Scientist: The target is a cyclophilin-like domain-containing protein from Candidatus Nitrosotalea sp. TS, possibly just one domain of it: MSKIDLTLSLKGKAQMKIELKRHLAPKTVGAILRALPLEGNSHMMSNSIAFMDTSLAAGGEKLRTQFKKGEIGFMASNGSICFFLEDVPSTKLMTLVGKITSNLEALKEIKPGDIFSISQEGT

The starting design is a 67-residue minibinder: MSEEELREDLAEYLRLLAELERMFARAAAIGDPDSEEYKEALEYMPYYIENRETAEELLEALRRAAQ

Predicted structure:
Amino acid sequence: MSKIDLTLSLKGKAQMKIELKRHLAPKTVGAILRALPLEGNSHMMSNSIAFMDTSLAAGGEKLRTQFKKGEIGFMASNGSICFFLEDVPSTKLMTLVGKITSNLEALKEIKPGDIFSISQEGT
Amino acid sequence: MSEEELREDLAEYLRLLAELERMFARAAAIGDPDSEEYKEALEYMPYYIENRETAEELLEALRRAAQ
């Protein structure tokens, strides 16, 4: 199906469930799936957006600047996967790839040095 | 965009379109508008149309790159 359930972990702290949706951005979602499992440094911006660094090289696809709480974006300019903690009416151009389906609030606990990972469910 | 990159992009879109076409075929085989399969097909039809248009644009770009 075009919906893919994955585990997002803040290593040693929390796990969240996320859902990617191939129909939103088939090229970008495909690139993420082929690269699993992913790990990357975490960053937080203004308590609104959590960023995961990746080395993914996917180009822009169906770019937008408006995101809602719980949505997941991919920033082609630097390869970051972005998790939205709040509605953001204007941000850098990103591709919408999915949403966080459980435990979103755990992202508020990110501290410098924390590592994100994304993996298939059951791993 | 290189010809190879266009082919890879098109492949992703065709993979999605094939999955959605199977979803529609299942809904049609059931033939019950109250089924979960029928409701799912209605939800995804606009996405199918949009992504098919993108795939057609990629195919045309490949034809031009070959000339």

Where do they meet?

Colleague: Two binder helices cover a largely basic patch of the target, with Arg22, Lys27, Arg34 and Lys62 around His23 and Pro26. The structures and binding effects here are all computed, not measured.

Scientist: Take isoleucine in place of Leu16, which sits in the binder's first helix against target Arg22, His23 and Pro26. Would that be preferred over the starting design?

Colleague: No, the starting design is predicted to bind better, and it stays. The variant has no reliable placement on the target. Isoleucine branches next to the backbone, which may suit this helical position less well.

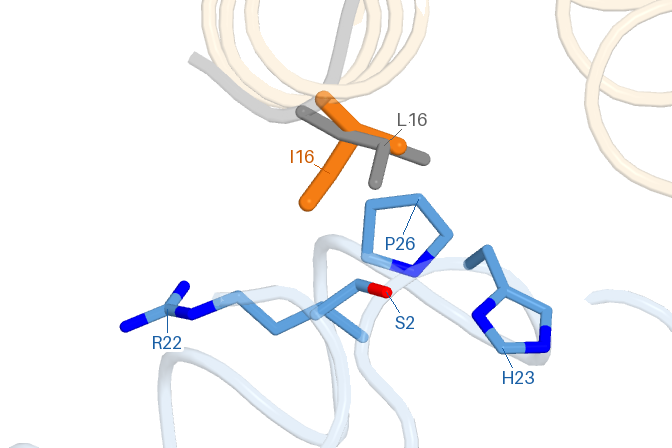
Isoleucine (orange) in place of Leu16 (gray), with target Arg22, His23 and Pro26 in blue. Here and below, any dashes link polar atoms that lie close in one sampled model; the discussion ignores those that don't recur across predictions.

Scientist: Consider glutamine in place of both Asp9 and Glu19, which form salt bridges with target Lys27 and Arg22 respectively, plus threonine in place of Tyr47, which rests on target His23. Tell me whether that affects binding.

Colleague: It seems to: predicted binding weakens sharply, and the model cannot settle on an arrangement. Removing acids that face a basic surface is a plausible cause, but so is losing the aromatic ring.

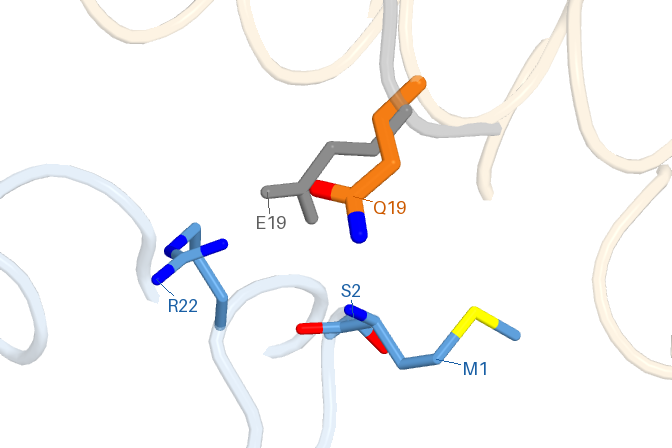
Glutamine in place of Glu19, overlaid on the earlier pose beside target Ser2 and Arg22.

Scientist: Binder Tyr13, in the first helix, lies against target Pro26 and hydrogen-bonds to target Glu61. True or false: arginine in place of Tyr13 would favor binding.

Colleague: False; it is predicted to disfavor binding strongly, leaving no trustworthy contacts to inspect. Rings stack well on proline, and arginine probably gives that up while bringing positive charge to an already basic site.

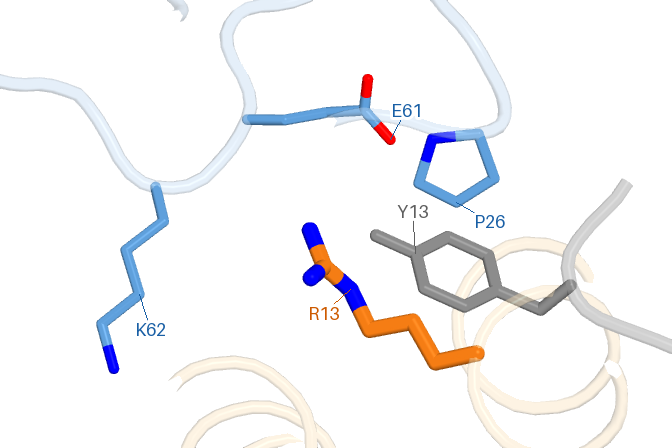
Arginine in place of Tyr13, with target Pro26, Glu61 and Lys62.

Scientist: Say we put histidine in place of Glu50, the second-helix residue that pairs with target Lys62. Gain, loss, or no real change?

Colleague: A large predicted loss, with the binder's position uncertain. Histidine is mostly neutral, so it presumably cannot replace the salt bridge.

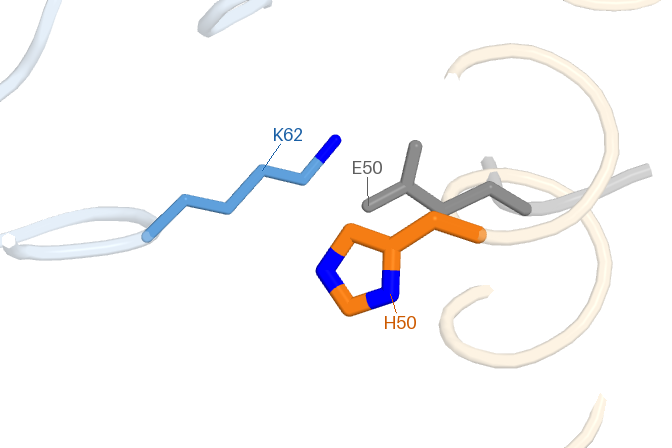
Histidine in place of Glu50, beside target Lys62.

Scientist: What happens with glutamine in place of Asp9, phenylalanine in place of Leu16 and tyrosine in place of Glu40? Asp9 pairs with target Lys27, Leu16 contacts target Arg22, His23 and Pro26, and Glu40 grazes target Met1.

Colleague: Predicted binding falls steeply, and no dependable complex emerges. Lost negative charge or added bulk could be responsible. The starting design remains the best design so far.

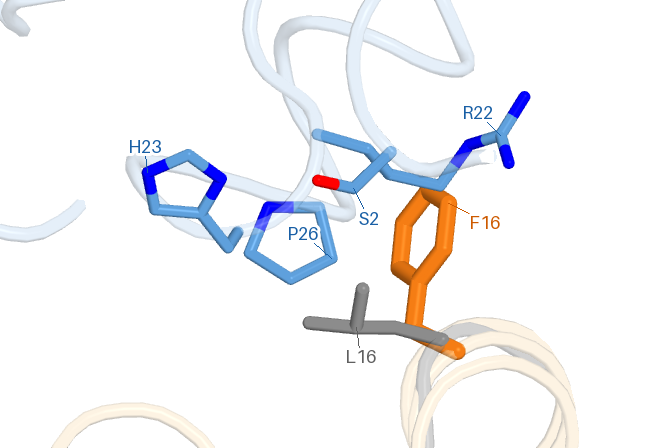
Phenylalanine in place of Leu16, overlaid on the earlier pose near target Arg22, His23 and Pro26.

Scientist: Binder Glu12, in the first helix, touches target Pro26 and Lys27 and forms a salt bridge with target Arg34. With aspartate in place of Glu12, is binding tightened or loosened?

Colleague: Tightened considerably, by the look of the prediction, so this becomes the best design so far. Aspartate keeps the same partners, so the contacts alone don't explain it. Perhaps the shorter acid sacrifices less freedom of movement in making the bridge.

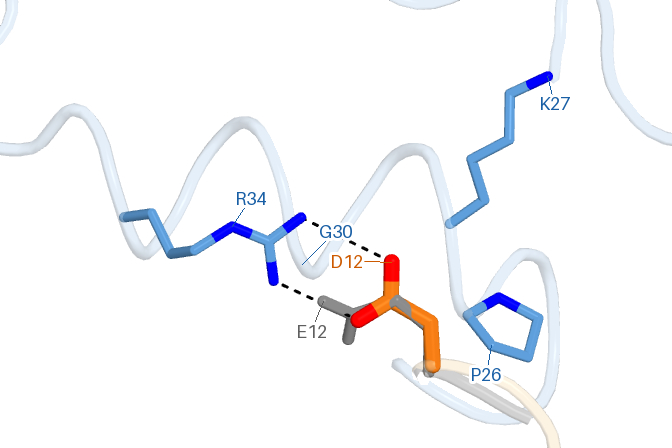
Aspartate in place of Glu12, with target Pro26, Lys27 and Arg34.

Scientist: Binder Leu59, in the second helix, has no lasting contact with the target. Would arginine in place of Leu59 be preferred over the Asp12 design?

Colleague: No; neither is predicted to bind better. Arginine finds no steady partner either, and leucine stays.

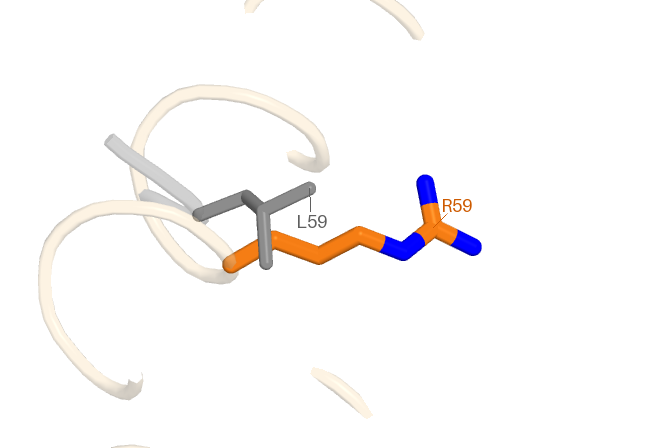
Arginine in place of Leu59, with no target residue close enough to show.

Scientist: On the same helix, Thr54 only brushes target Lys62. Tell me whether isoleucine in place of Thr54 affects binding.

Colleague: It seems to: modelled binding improves. Isoleucine settles against that lysine, probably offering more nonpolar surface to its hydrocarbon stem. The best design so far now carries Asp12 and Ile54.

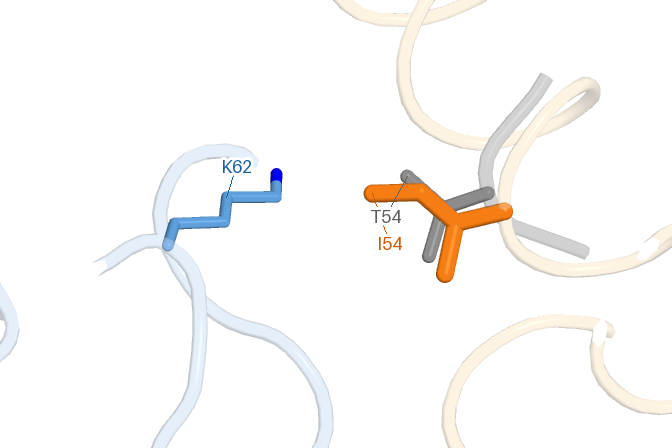
Isoleucine in place of Thr54, beside target Lys62.

Scientist: The binder's Met1, ahead of the first helix, just reaches target Lys27. True or false: proline in place of Met1 would favor binding.

Colleague: False; binding is expected to be about the same. Proline makes no lasting contact, and binder Glu50 loses its packing against target Lys62, apparently at little cost. Methionine stays.

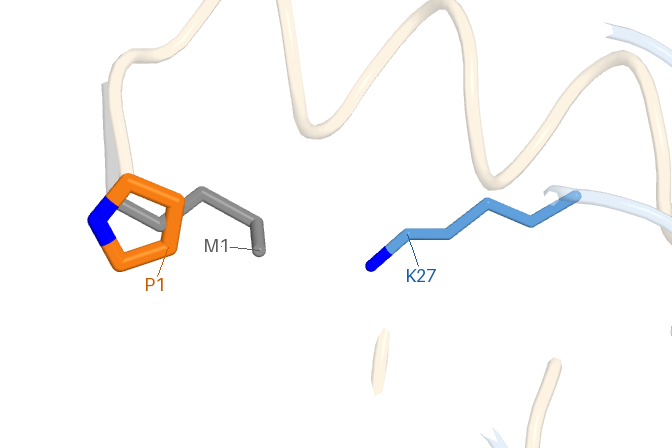
Proline in place of binder Met1, near target Lys27.

Scientist: Say we combine proline in place of Met1, leucine in place of Arg15 and serine in place of Leu16. Met1 grazes target Lys27, Arg15 sits near the like charges of target Arg22 and Arg34, and Leu16 touches target Arg22, His23 and Pro26. Gain, loss, or no real change?

Colleague: No real change is predicted, so the set is not kept. Leu15 lies against target Arg22, and Ser16 against target Arg22 and Pro26. Binder Glu8 and Leu20 gain contact with target Arg34 and His23 respectively, and binder Tyr44 hydrogen-bonds to target Lys21, but Ile54 loses its packing on target Lys62. These shifts may cancel out.

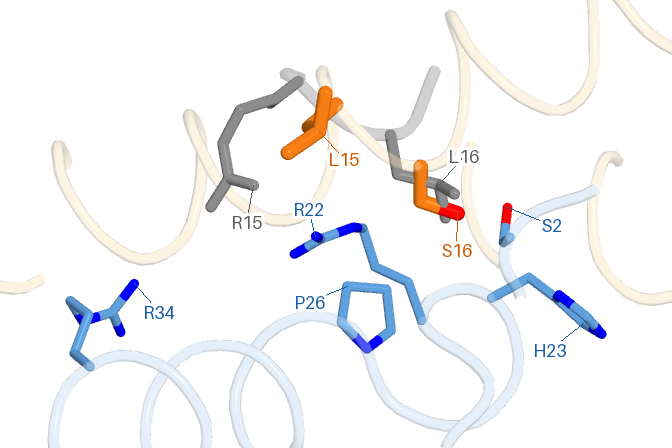
Serine in place of Leu16 and leucine in place of Arg15, with target Arg22, His23, Pro26 and Arg34.

Scientist: What happens with only leucine in place of Arg15, the charge near target Arg22 and Arg34?

Colleague: Predicted binding stays put, and Arg15 remains. Leucine merely skims target Arg22. The repulsion it removes may be mild, since a flexible arginine can turn toward water.

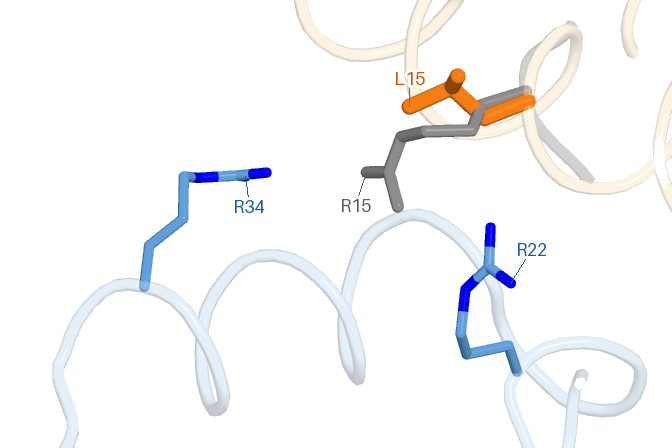
Leucine in place of Arg15, with target Arg22 and Arg34.

Scientist: Take glutamate in place of Asp9, isoleucine in place of Glu40 and leucine in place of Asn51. Asp9 pairs with target Lys27, and Glu40 has no steady partner. Asn51 touches target Pro26 and hydrogen-bonds to the target's Lys62 and His23 backbone. Is binding tightened or loosened?

Colleague: Greatly loosened in the prediction, with no credible docking. Leucine's side chain cannot make asparagine's hydrogen bonds, which makes it a suspect, though the other mutations may contribute.

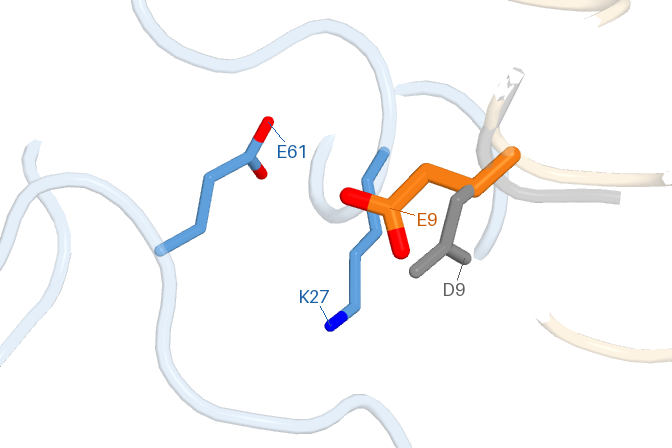
Glutamate in place of Asp9, overlaid on the earlier pose near target Lys27 and Glu61.

Scientist: Binder Asp12 touches target Pro26 and Lys27 and pairs with target Arg34. Would serine in place of Asp12 be preferred?

Colleague: No, the best design so far is predicted to bind far better. Serine retains only target Pro26, and binder Glu50 loses its packing against target Lys62. Being short seems insufficient at position 12; the negative charge probably matters.

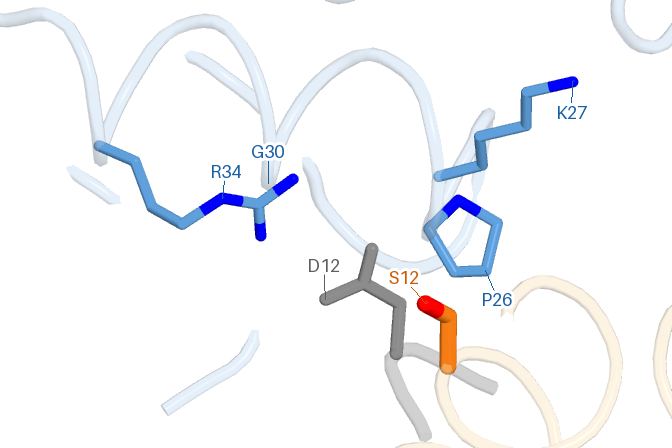
Serine in place of Asp12, with target Pro26, Lys27 and Arg34.

Scientist: Binder Leu59 still lacks a steady target contact. Tell me whether arginine in place of Leu59 affects binding now that Ile54 is present.

Colleague: It seems to: computed binding weakens greatly, and the placement becomes unreliable. The same mutation is neutral alongside Thr54, and the contacts don't explain the difference. Leucine stays.

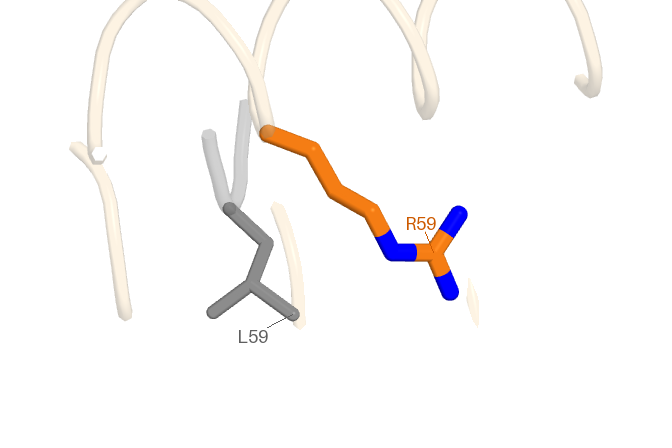
Arginine in place of Leu59, with no target residue near enough to draw.

Scientist: Consider serine in place of Leu16, valine in place of Tyr44 and tyrosine in place of Leu58. Leu16 contacts target Arg22, His23 and Pro26; on the second helix, Tyr44 meets target His23 and Leu58 has no regular partner. True or false: these would favor binding.

Colleague: True, as predicted, and all three join the best design so far. Ser16 keeps target Arg22 and Pro26, Val44 keeps target His23, and Tyr58 grazes target Lys27. Binder Arg15 and Leu20 now rest on target Arg22 and His23 respectively, while Asp9 loses its salt bridge and Ile54 its packing. The small serine may let its neighbors approach, but no single mutation can take the credit.

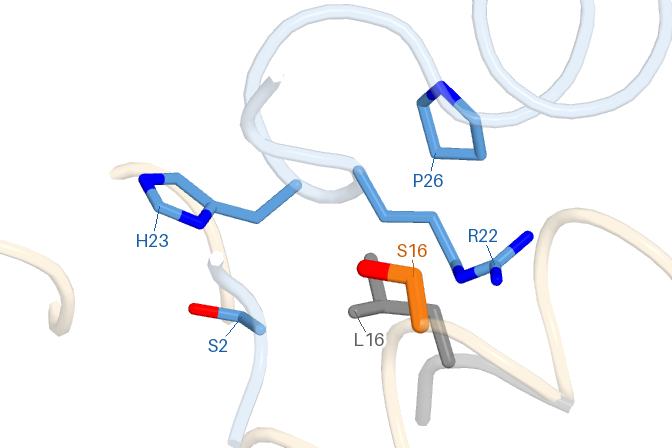
Serine in place of Leu16, with target Arg22, His23 and Pro26.

Scientist: Say we put methionine in place of Tyr13, aspartate in place of Glu40 and glutamine in place of Tyr47. Tyr13 engages target Pro26 and Glu61, Glu40 now forms a salt bridge with target Lys3, and Tyr47 covers target His23 and Leu24. Gain, loss, or no real change?

Colleague: A heavy predicted loss, without a well-defined complex. Flexible chains may be poor substitutes for the flat rings, and the shorter acid may miss its partner; the effects can't be separated.

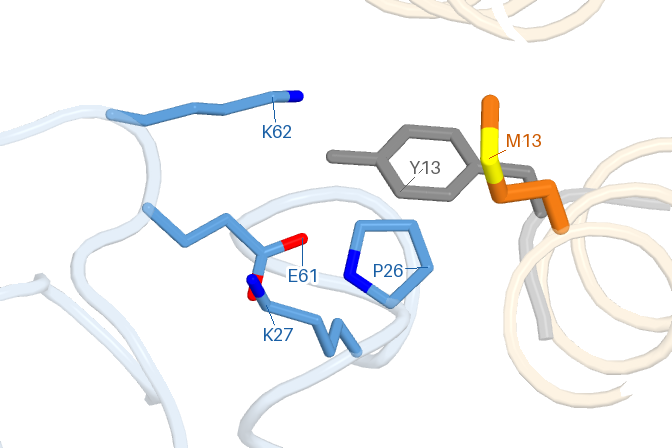
Methionine in place of Tyr13, overlaid on the earlier pose near target Pro26 and Glu61.

Scientist: What happens with proline in place of Arg15, arginine in place of Glu40 and aspartate in place of Tyr58? Arg15 leans on target Arg22, Glu40 pairs with target Lys3, and Tyr58 brushes target Lys27.

Colleague: Modelled binding goes down a long way, and the new contacts are uncertain. Proline could disrupt the first helix, and reversing the charge at position 40 could repel target Lys3, though neither is tested alone.

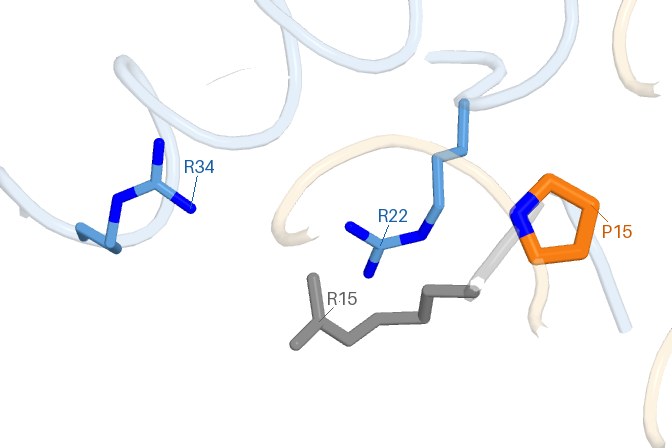
Proline in place of Arg15, overlaid on the earlier pose near target Arg22 and Arg34.

Scientist: Binder Arg15 remains against target Arg22 and near target Arg34. With leucine in place of Arg15 in this design, is binding tightened or loosened?

Colleague: Seemingly neither, according to the prediction. Leucine also rests on target Arg22, suggesting that either side chain can supply that contact. Arginine stays.

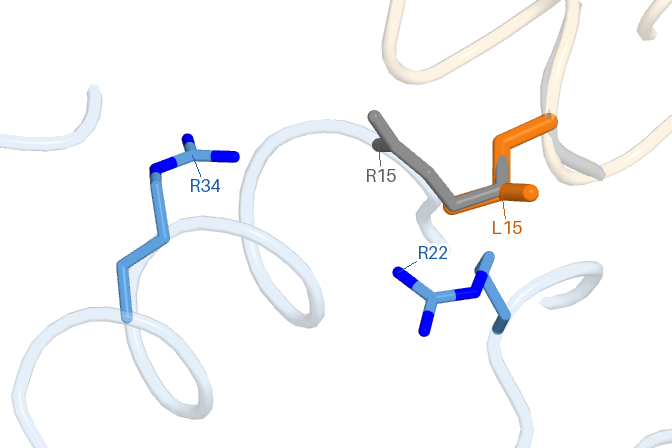
Leucine in place of Arg15, beside target Arg22 and Arg34.

Scientist: Which design is best overall?

Colleague: The one carrying Asp12, Ser16, Val44, Ile54 and Tyr58, which has a confidently modelled interface and is predicted to bind far better than the start: MSEEELREDLADYLRSLAELERMFARAAAIGDPDSEEYKEALEVMPYYIENREIAEEYLEALRRAAQ

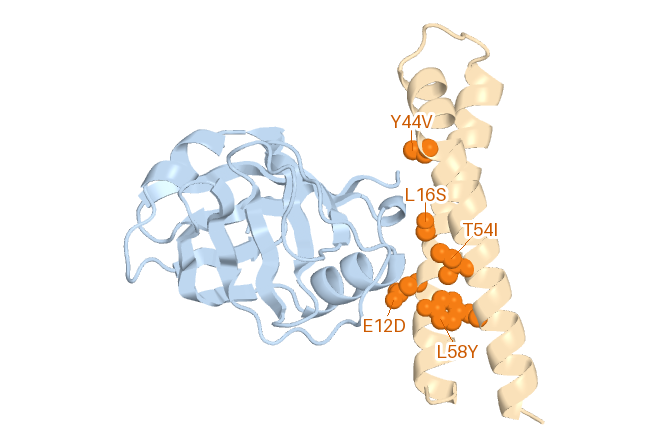
The final complex, with the target pale blue, the binder pale orange and the side chains that differ from the start as orange spheres.

Scientist: So what does this target want from a binder?

Colleague: The predictions favor acids facing its basic residues. The clearest cases are binder position 12, opposite target Arg34, where aspartate far outperforms glutamate and serine, and Glu50, opposite target Lys62. Binder Glu19 and Glu40 pair with target Arg22 and Lys3, though neither is mutated alone.

They also favor binder Tyr13 against target Pro26 and Glu61. Evidence is less direct for Tyr47 over target His23 and Leu24, and for the hydrogen bonds of binder Asn51. Nonpolar isoleucine helps at position 54, although its contact doesn't persist. Serine at 16 is favored together with Val44 and Tyr58, whereas isoleucine there is disfavored. Position 15 accepts arginine or leucine.

The predictions argue against neutralizing the paired acids or replacing Tyr13 with arginine and, more tentatively, against proline within the first helix or arginine at position 59.